Biochemist: The target is a YdaS family helix-turn-helix protein from Microbulbifer, with the sequence: MNLIAYLKIKPCLKRREWLAKSIGCSVGHLNAIACGAEQPGPKLSMAIESATQGAVTREDCRPDIWGEDPLPTTNSSMEARQELVNQ
The starting minibinder is: SNPMIAFFLDLAEEIEEELAELLKKYPELKKLLKRAMKAAEEGDVKEMKKTVEEMMKLIEKLEKEEEDEEFKEDLKILKDDMDGKMRIIKALMN

Predicted complex (target, then binder):
Amino acid sequence: MNLIAYLKIKPCLKRREWLAKSIGCSVGHLNAIACGAEQPGPKLSMAIESATQGAVTREDCRPDIWGEDPLPTTNSSMEARQELVNQ
Amino acid sequence: SNPMIAFFLDLAEEIEEELAELLKKYPELKKLLKRAMKAAEEGDVKEMKKTVEEMMKLIEKLEKEEEDEEFKEDLKILKDDMDGKMRIIKALMN
Repeated sequence: MNLIAYLKIKPCLKRREWLAKSIGCSVGHLNAIACGAEQPGPKLSMAIESATQGAVTREDCRPDIWGEDPLPTTNSSMEARQELVNQ
Repeated sequence: SNPMIAFFLDLAEEIEEELAELLKKYPELKKLLKRAMKAAEEGDVKEMKKTVEEMMKLIEKLEKEEEDEEFKEDLKILKDDMDGKMRIIKALMN
């Protein structure tokens, strides 16, 4: 999910404070990142992913860094593995 | 609509909901917040900046005067929120 959607989960102010503390930035910086006024660095993006337990991914934060990888044919790979199981 | 202005408004609405008791104690803060929200609805970035700057000055003054620890914490939360709003305003002006 994107960072804005994550930060709107109630109670909003406490969630923002908790995440900012967890990743080592100010709440103001986190809010600026969420709305696109500022861009998080790669390390901060990975910290957001870790602190949110994958709810907000590094690809959600920086699609220019991690979103340029071709989508693995993960669905095809998962489908192939699933077909093997179903045999 | 501009997504940064929409988020600015969302943050301001969250402050009104979650810091309602602080704003009841300091109606001047509530009036300034409403003024900032109106400026954002109108897309008046210069007025948004002026209003947020006035709020930050008032918050700093109140932090020095406030004796109740819960309201002191609320003022700190509001100050951090206004810093974020100033960052958004800077991006809107670029």

Structural biologist: All structures and outcomes here are computed predictions rather than measurements, so real binding may differ.

Biochemist: The first step makes two changes in helix 4 of the binder, D83L and R87Y. What happens?

Structural biologist: The pair is predicted to be deleterious, so the starting design remains the running best. Binder D83 only grazes target S26, but R87 lies against target H29, A32 and E38 and forms a salt bridge with E38. Tyrosine cannot supply that positive charge, which may be why the variant has no reliable placement, though D83L could contribute.

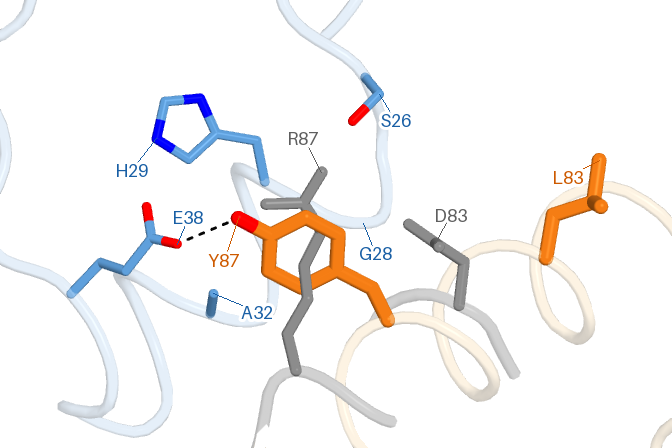
R87Y and D83L near target S26, H29, A32 and E38, with old side chains gray, new ones orange and target residues blue. Throughout, dashed lines are the polar contacts of just the one model drawn; the text counts only contacts that most of the models share.

Biochemist: What about E14K in helix 1, with G84R in helix 4?

Structural biologist: That is predicted to be strongly deleterious. Binder E14 touches target C12 and pairs with target R16, so lysine would put like charges together. Binder G84 just reaches target G28, where a long arginine may not fit. No convincing complex emerges, and either change could be responsible.

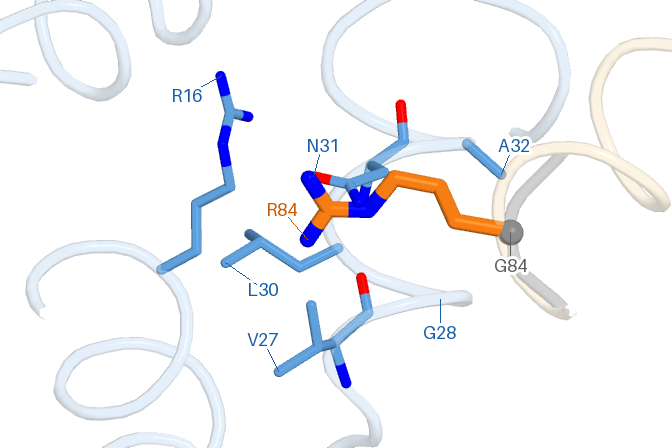
G84R, with the variant overlaid on the earlier pose, near target R16, V27, G28 and N31.

Biochemist: And D81N alone, in helix 4?

Structural biologist: This change is predicted to be beneficial and enters the running best. The aspartate hardly reaches target N31, whereas the asparagine hydrogen bonds to it. An amide is about the same size but can both donate and accept hydrogen bonds, which plausibly suits this partner.

Other contacts shift too. Binder E18 gains contact with target P11, and binder K76 forms a salt bridge with target E17. Against that, binder D80 now sits near the like charge of target E17, and binder L11 loses its packing against target N31.

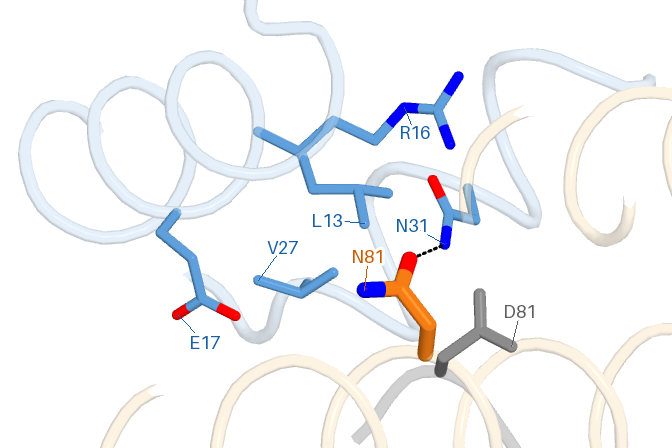
D81N with target L13, R16, E17, V27 and N31.

Biochemist: How do I15Y and E18L in helix 1 fare alongside I77Y in helix 4?

Structural biologist: The prediction is strongly deleterious. All three original side chains gather around target L13. Binder E18 also touches target P11 and C12 and hydrogen bonds to the backbone of C12 and L13, while binder I77 reaches target E17. A leucine side chain cannot make those bonds, and two tyrosines may crowd the site, but the variant's position is too uncertain to tell.

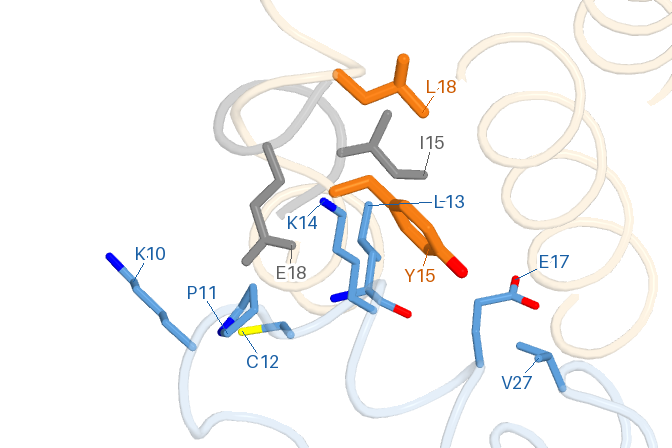
E18L and I15Y, with the variant overlaid on the earlier pose, near target P11, C12, L13 and E17.

Biochemist: What comes of D80T with R87K, both in helix 4?

Structural biologist: Together they are predicted to be strongly deleterious. Binder D80 rests against target E17 and V27, while R87 spans target G28, H29 and A32 and pairs with E38. Lysine keeps the charge but lacks arginine's broad, flat end, and threonine's branching is less suited to a helix. Either might explain why no clear binding arrangement appears.

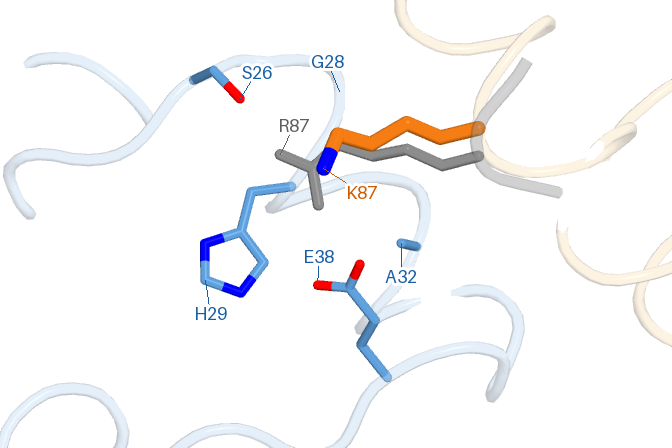
R87K beside target G28, H29, A32 and E38.

Biochemist: Staying in that helix, what about I77H and I88F?

Structural biologist: This step is also predicted to be strongly deleterious. Binder I77 contacts target L13 and E17, and binder I88 meets target C35. Histidine is more polar and phenylalanine bulkier, so both could disturb the fit. The variant cannot be placed with confidence, leaving its contacts unknown.

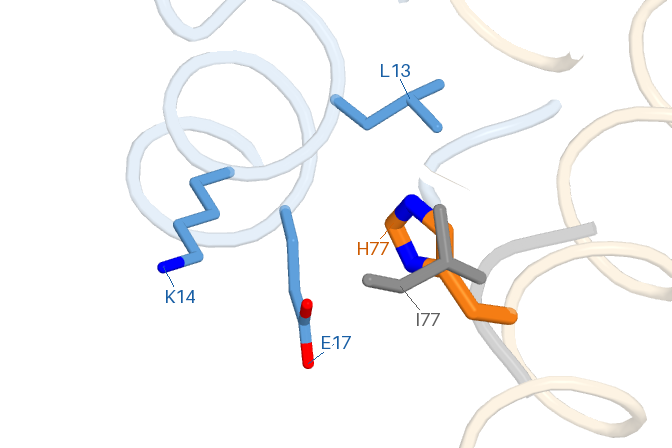
I77H near target L13, K14 and E17.

Biochemist: What does M4L do, near the start of helix 1?

Structural biologist: It is predicted to be neutral, and the running best keeps methionine. Leucine touches the same target residues, C35 and A37, although binder A91 loses its contact with A37. A similarly sized hydrophobic side chain seems to serve about equally well.

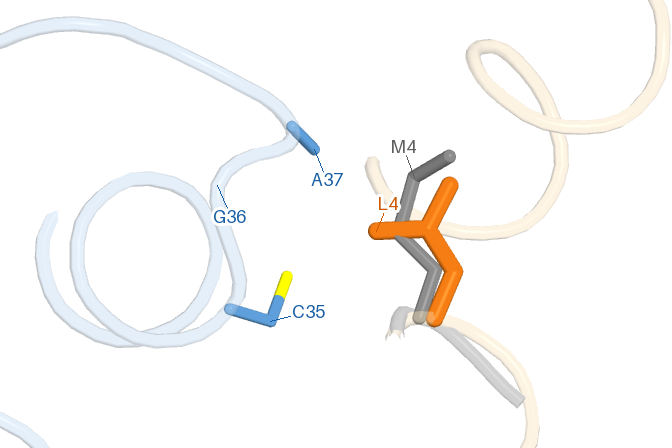
M4L beside target C35, G36 and A37.

Biochemist: And D80E, back in helix 4?

Structural biologist: The longer acid is predicted to be deleterious. It still touches target V27 and stays near the negative charge of target E17, but no longer packs against that residue. Binder K76 also loses its salt bridge to target E17, while binder E73 brings another negative charge close. A poorer local charge balance is a plausible cause.

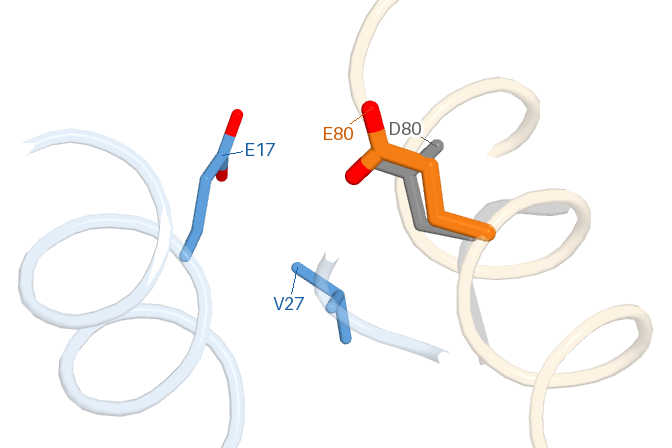
D80E with target E17 and V27.

Biochemist: How does helix 1 respond to L11H and E18I?

Structural biologist: The predicted effect is strongly deleterious. Binder L11 lies at the fringe of target L13, R16 and N31, and histidine would add polarity there. Isoleucine gives up binder E18's hydrogen bonds to the target backbone. Both variants lacking E18 so far have no dependable pose, which suggests those bonds matter, although neither isolates them.

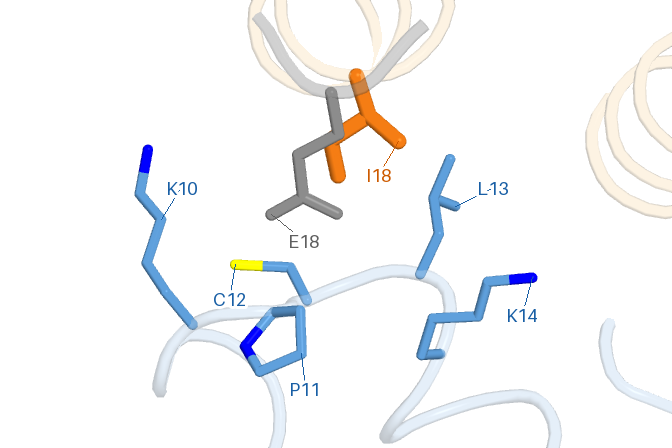
E18I near target P11, C12 and L13.

Biochemist: What about F7Y in helix 1, with K79A in helix 4?

Structural biologist: The combination is predicted to be strongly beneficial, and both changes join the running best. Binder F7 lies against target N31, A34 and C35. Tyrosine keeps those contacts, reaches target I4 and adds hydrogen bonds to target R16 and N31. A ring with a hydroxyl seems well matched to this partly hydrophobic, partly polar patch. Neither lysine nor alanine at binder position 79 holds a steady target contact, but the two changes' contributions cannot be separated.

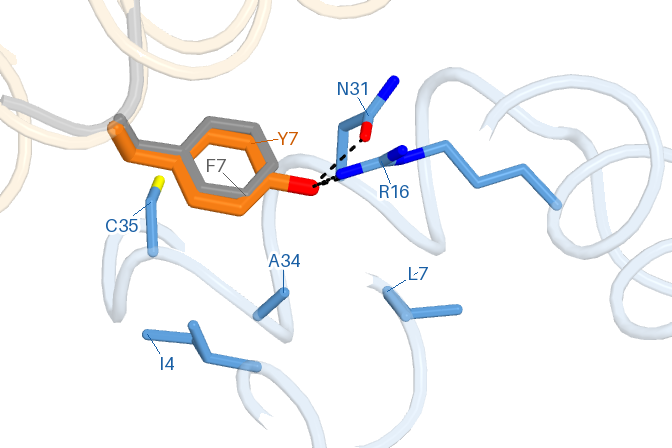
F7Y among target I4, R16, N31, A34 and C35.

Biochemist: And L19Y, further along helix 1?

Structural biologist: That one is predicted to be strongly deleterious. Both side chains touch target L13, and the only contact lost is between binder R87 and target A32. The larger ring might shift how the binder sits, but the contacts do not explain so large an effect.

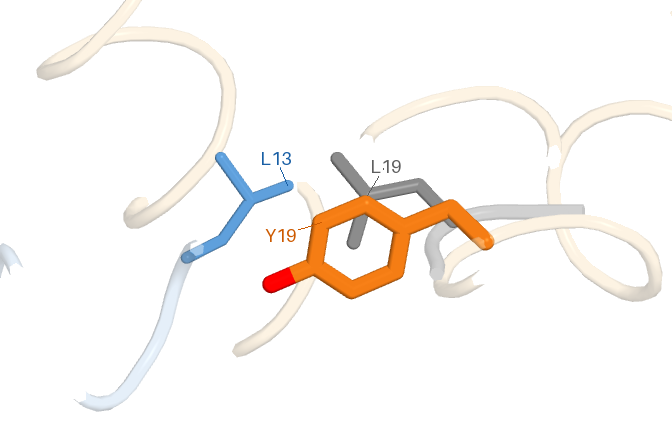
L19Y beside target L13.

Biochemist: What follows from A6D and L23F in the same helix?

Structural biologist: They are predicted to be neutral and are not carried forward. Neither position engages the target consistently before or after the change, which fits the lack of effect.

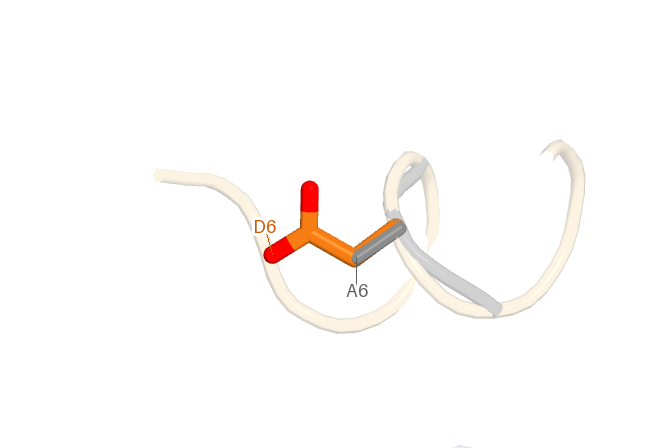
A6D, with no target residue close enough to draw.

Biochemist: Suppose Y7N is combined with D80V?

Structural biologist: That pairing is predicted to be strongly deleterious. Asparagine lacks the ring and reach with which binder Y7 covers its patch. Valine removes binder D80's like charge near target E17, but may alter the packing against target V27 and is not ideal in a helix. With no trustworthy complex for the variant, these remain possible explanations.

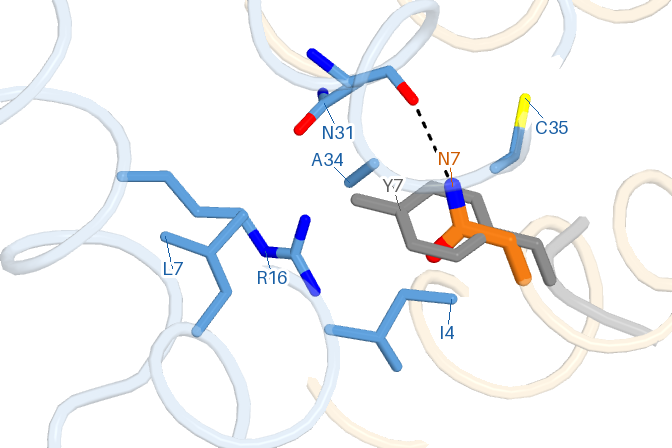
Y7N with target I4, R16, N31, A34 and C35.

Biochemist: How does M4F compare with the running best?

Structural biologist: It is predicted to be deleterious. Phenylalanine keeps methionine's contacts with target C35 and A37 and adds G36, so lost contacts are not the explanation. Since leucine is tolerated, this spot at the end of a target helix may prefer an aliphatic chain to a rigid ring.

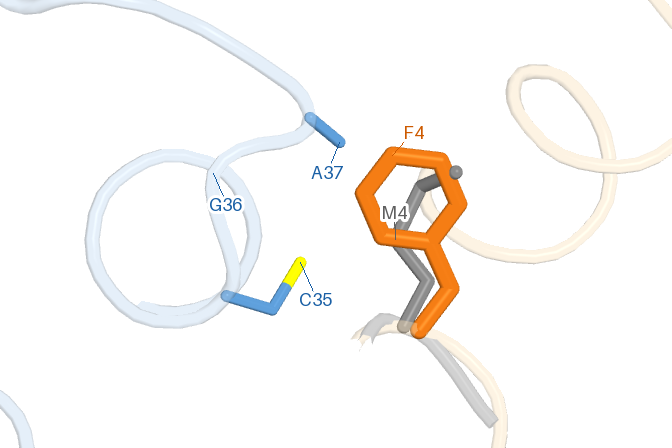
M4F near target C35, G36 and A37.

Biochemist: What about L23F again, now with E41R in helix 2?

Structural biologist: The prediction is neutral, so the running best stands. Old and new side chains alike make no lasting contact with the target, and even the charge reversal appears tolerated in this pairing.

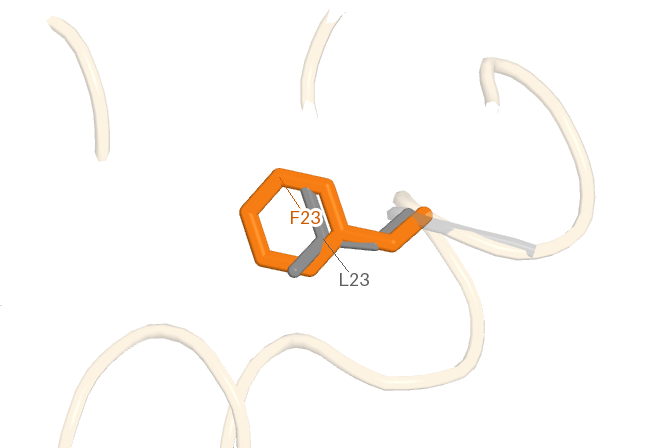
L23F, with no target residue near enough to show.

Biochemist: And A12G and E14I in helix 1, together with K34R in helix 2?

Structural biologist: This step is predicted to be beneficial, and all three changes pass into the running best. Binder position 14 gives up its salt bridge with target R16, keeps its contact with C12 and gains one with L13. Extra hydrophobic cover around that target leucine may outweigh the lost charge pair. Binder positions 12 and 34 have no steady target contact either way, yet they could affect the fold, so E14I cannot take sole credit.

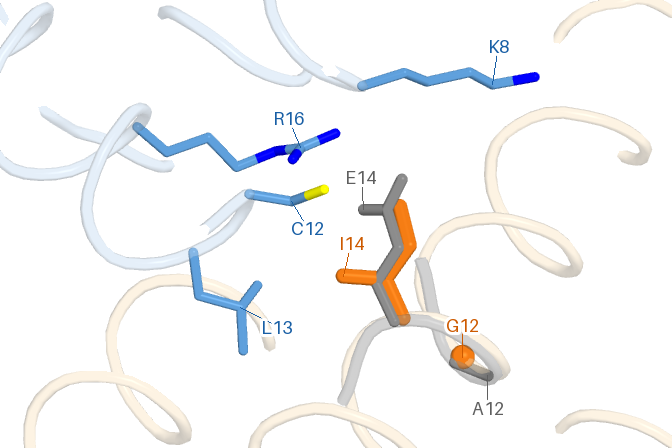
E14I and A12G with target K8, C12, L13 and R16.

Biochemist: What does Y7Q do on its own?

Structural biologist: It is predicted to be strongly deleterious. Glutamine retains only the contact with target C35, losing the packing against I4, N31 and A34 and the hydrogen bonds to R16 and N31. A polar group is apparently insufficient without the ring to fill the space and position it.

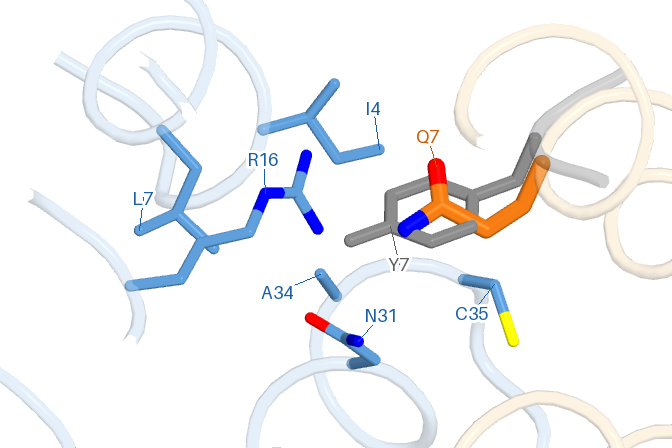
Y7Q among target I4, R16, N31, A34 and C35.

Biochemist: And Y7L?

Structural biologist: Leucine, too, is predicted to be strongly deleterious. It touches target N31 and C35 but misses I4 and A34, and the hydrogen bonds disappear. Elsewhere, binder M4 loses target A37, binder I15 loses target L13, and binder K76 no longer pairs with target E17. That spread suggests tyrosine helps seat the whole binder.

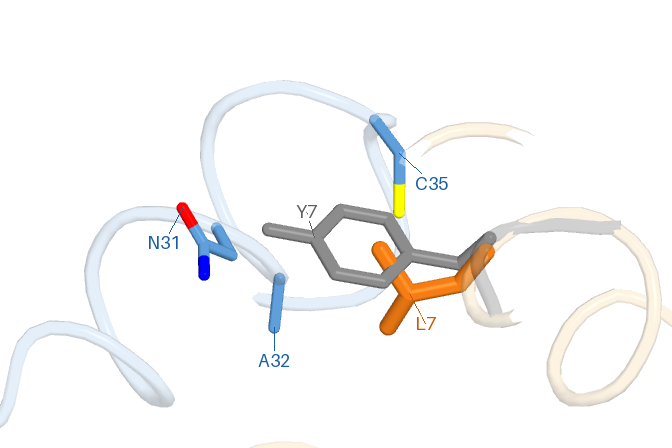
Y7L, with the old binder overlaid on the new pose, near target N31, A32 and C35.

Biochemist: Which design is best overall?

Structural biologist: The one carrying F7Y, A12G, E14I, K34R, K79A and D81N. Together these are predicted to be strongly beneficial relative to the start, and the interface is modelled with confidence. Its sequence is: SNPMIAYFLDLGEIIEEELAELLKKYPELKKLLRRAMKAAEEGDVKEMKKTVEEMMKLIEKLEKEEEDEEFKEDLKILADNMDGKMRIIKALMN

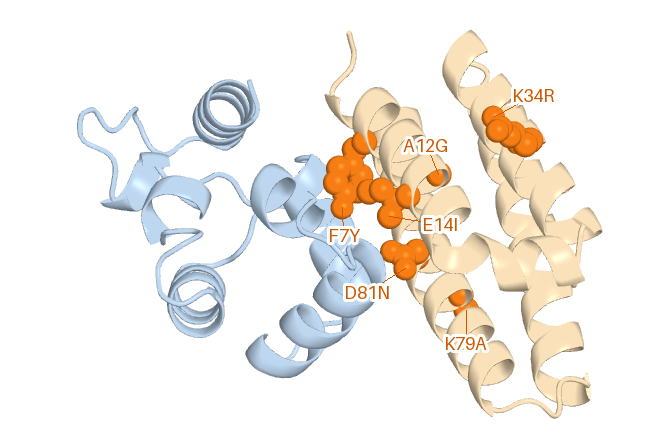
The whole final complex, with the target pale blue, the binder pale orange and side chains that differ from the start as orange spheres.

Biochemist: So what does this target want from a binder?

Structural biologist: The predictions favor an interface carried by helices 1 and 4. The clearest preference is tyrosine at binder position 7, combining ring packing with hydrogen bonds to target R16 and N31. Asparagine at 81 gives target N31 another partner. Around target L13, they favor aliphatic side chains at binder positions 14, 15, 19 and 77, with glutamate at 18 bonding to the neighboring target backbone.

Near target C35 and A37, methionine or leucine suits binder position 4, accompanied by I88 and A91. Complementary charges complete the modelled interface: binder D10 with target K8, binder E17 with target K10, binder K76 with target E17, and binder R87 with target E38.

The predictions argue against glutamine or leucine at binder position 7, aromatic rings at 4 or 19, and a longer acid at 80. They also suggest keeping binder E18, I77, R87 and I88, leaving position 84 small and avoiding positive charge at 14, though that advice rests on combined changes and is less certain.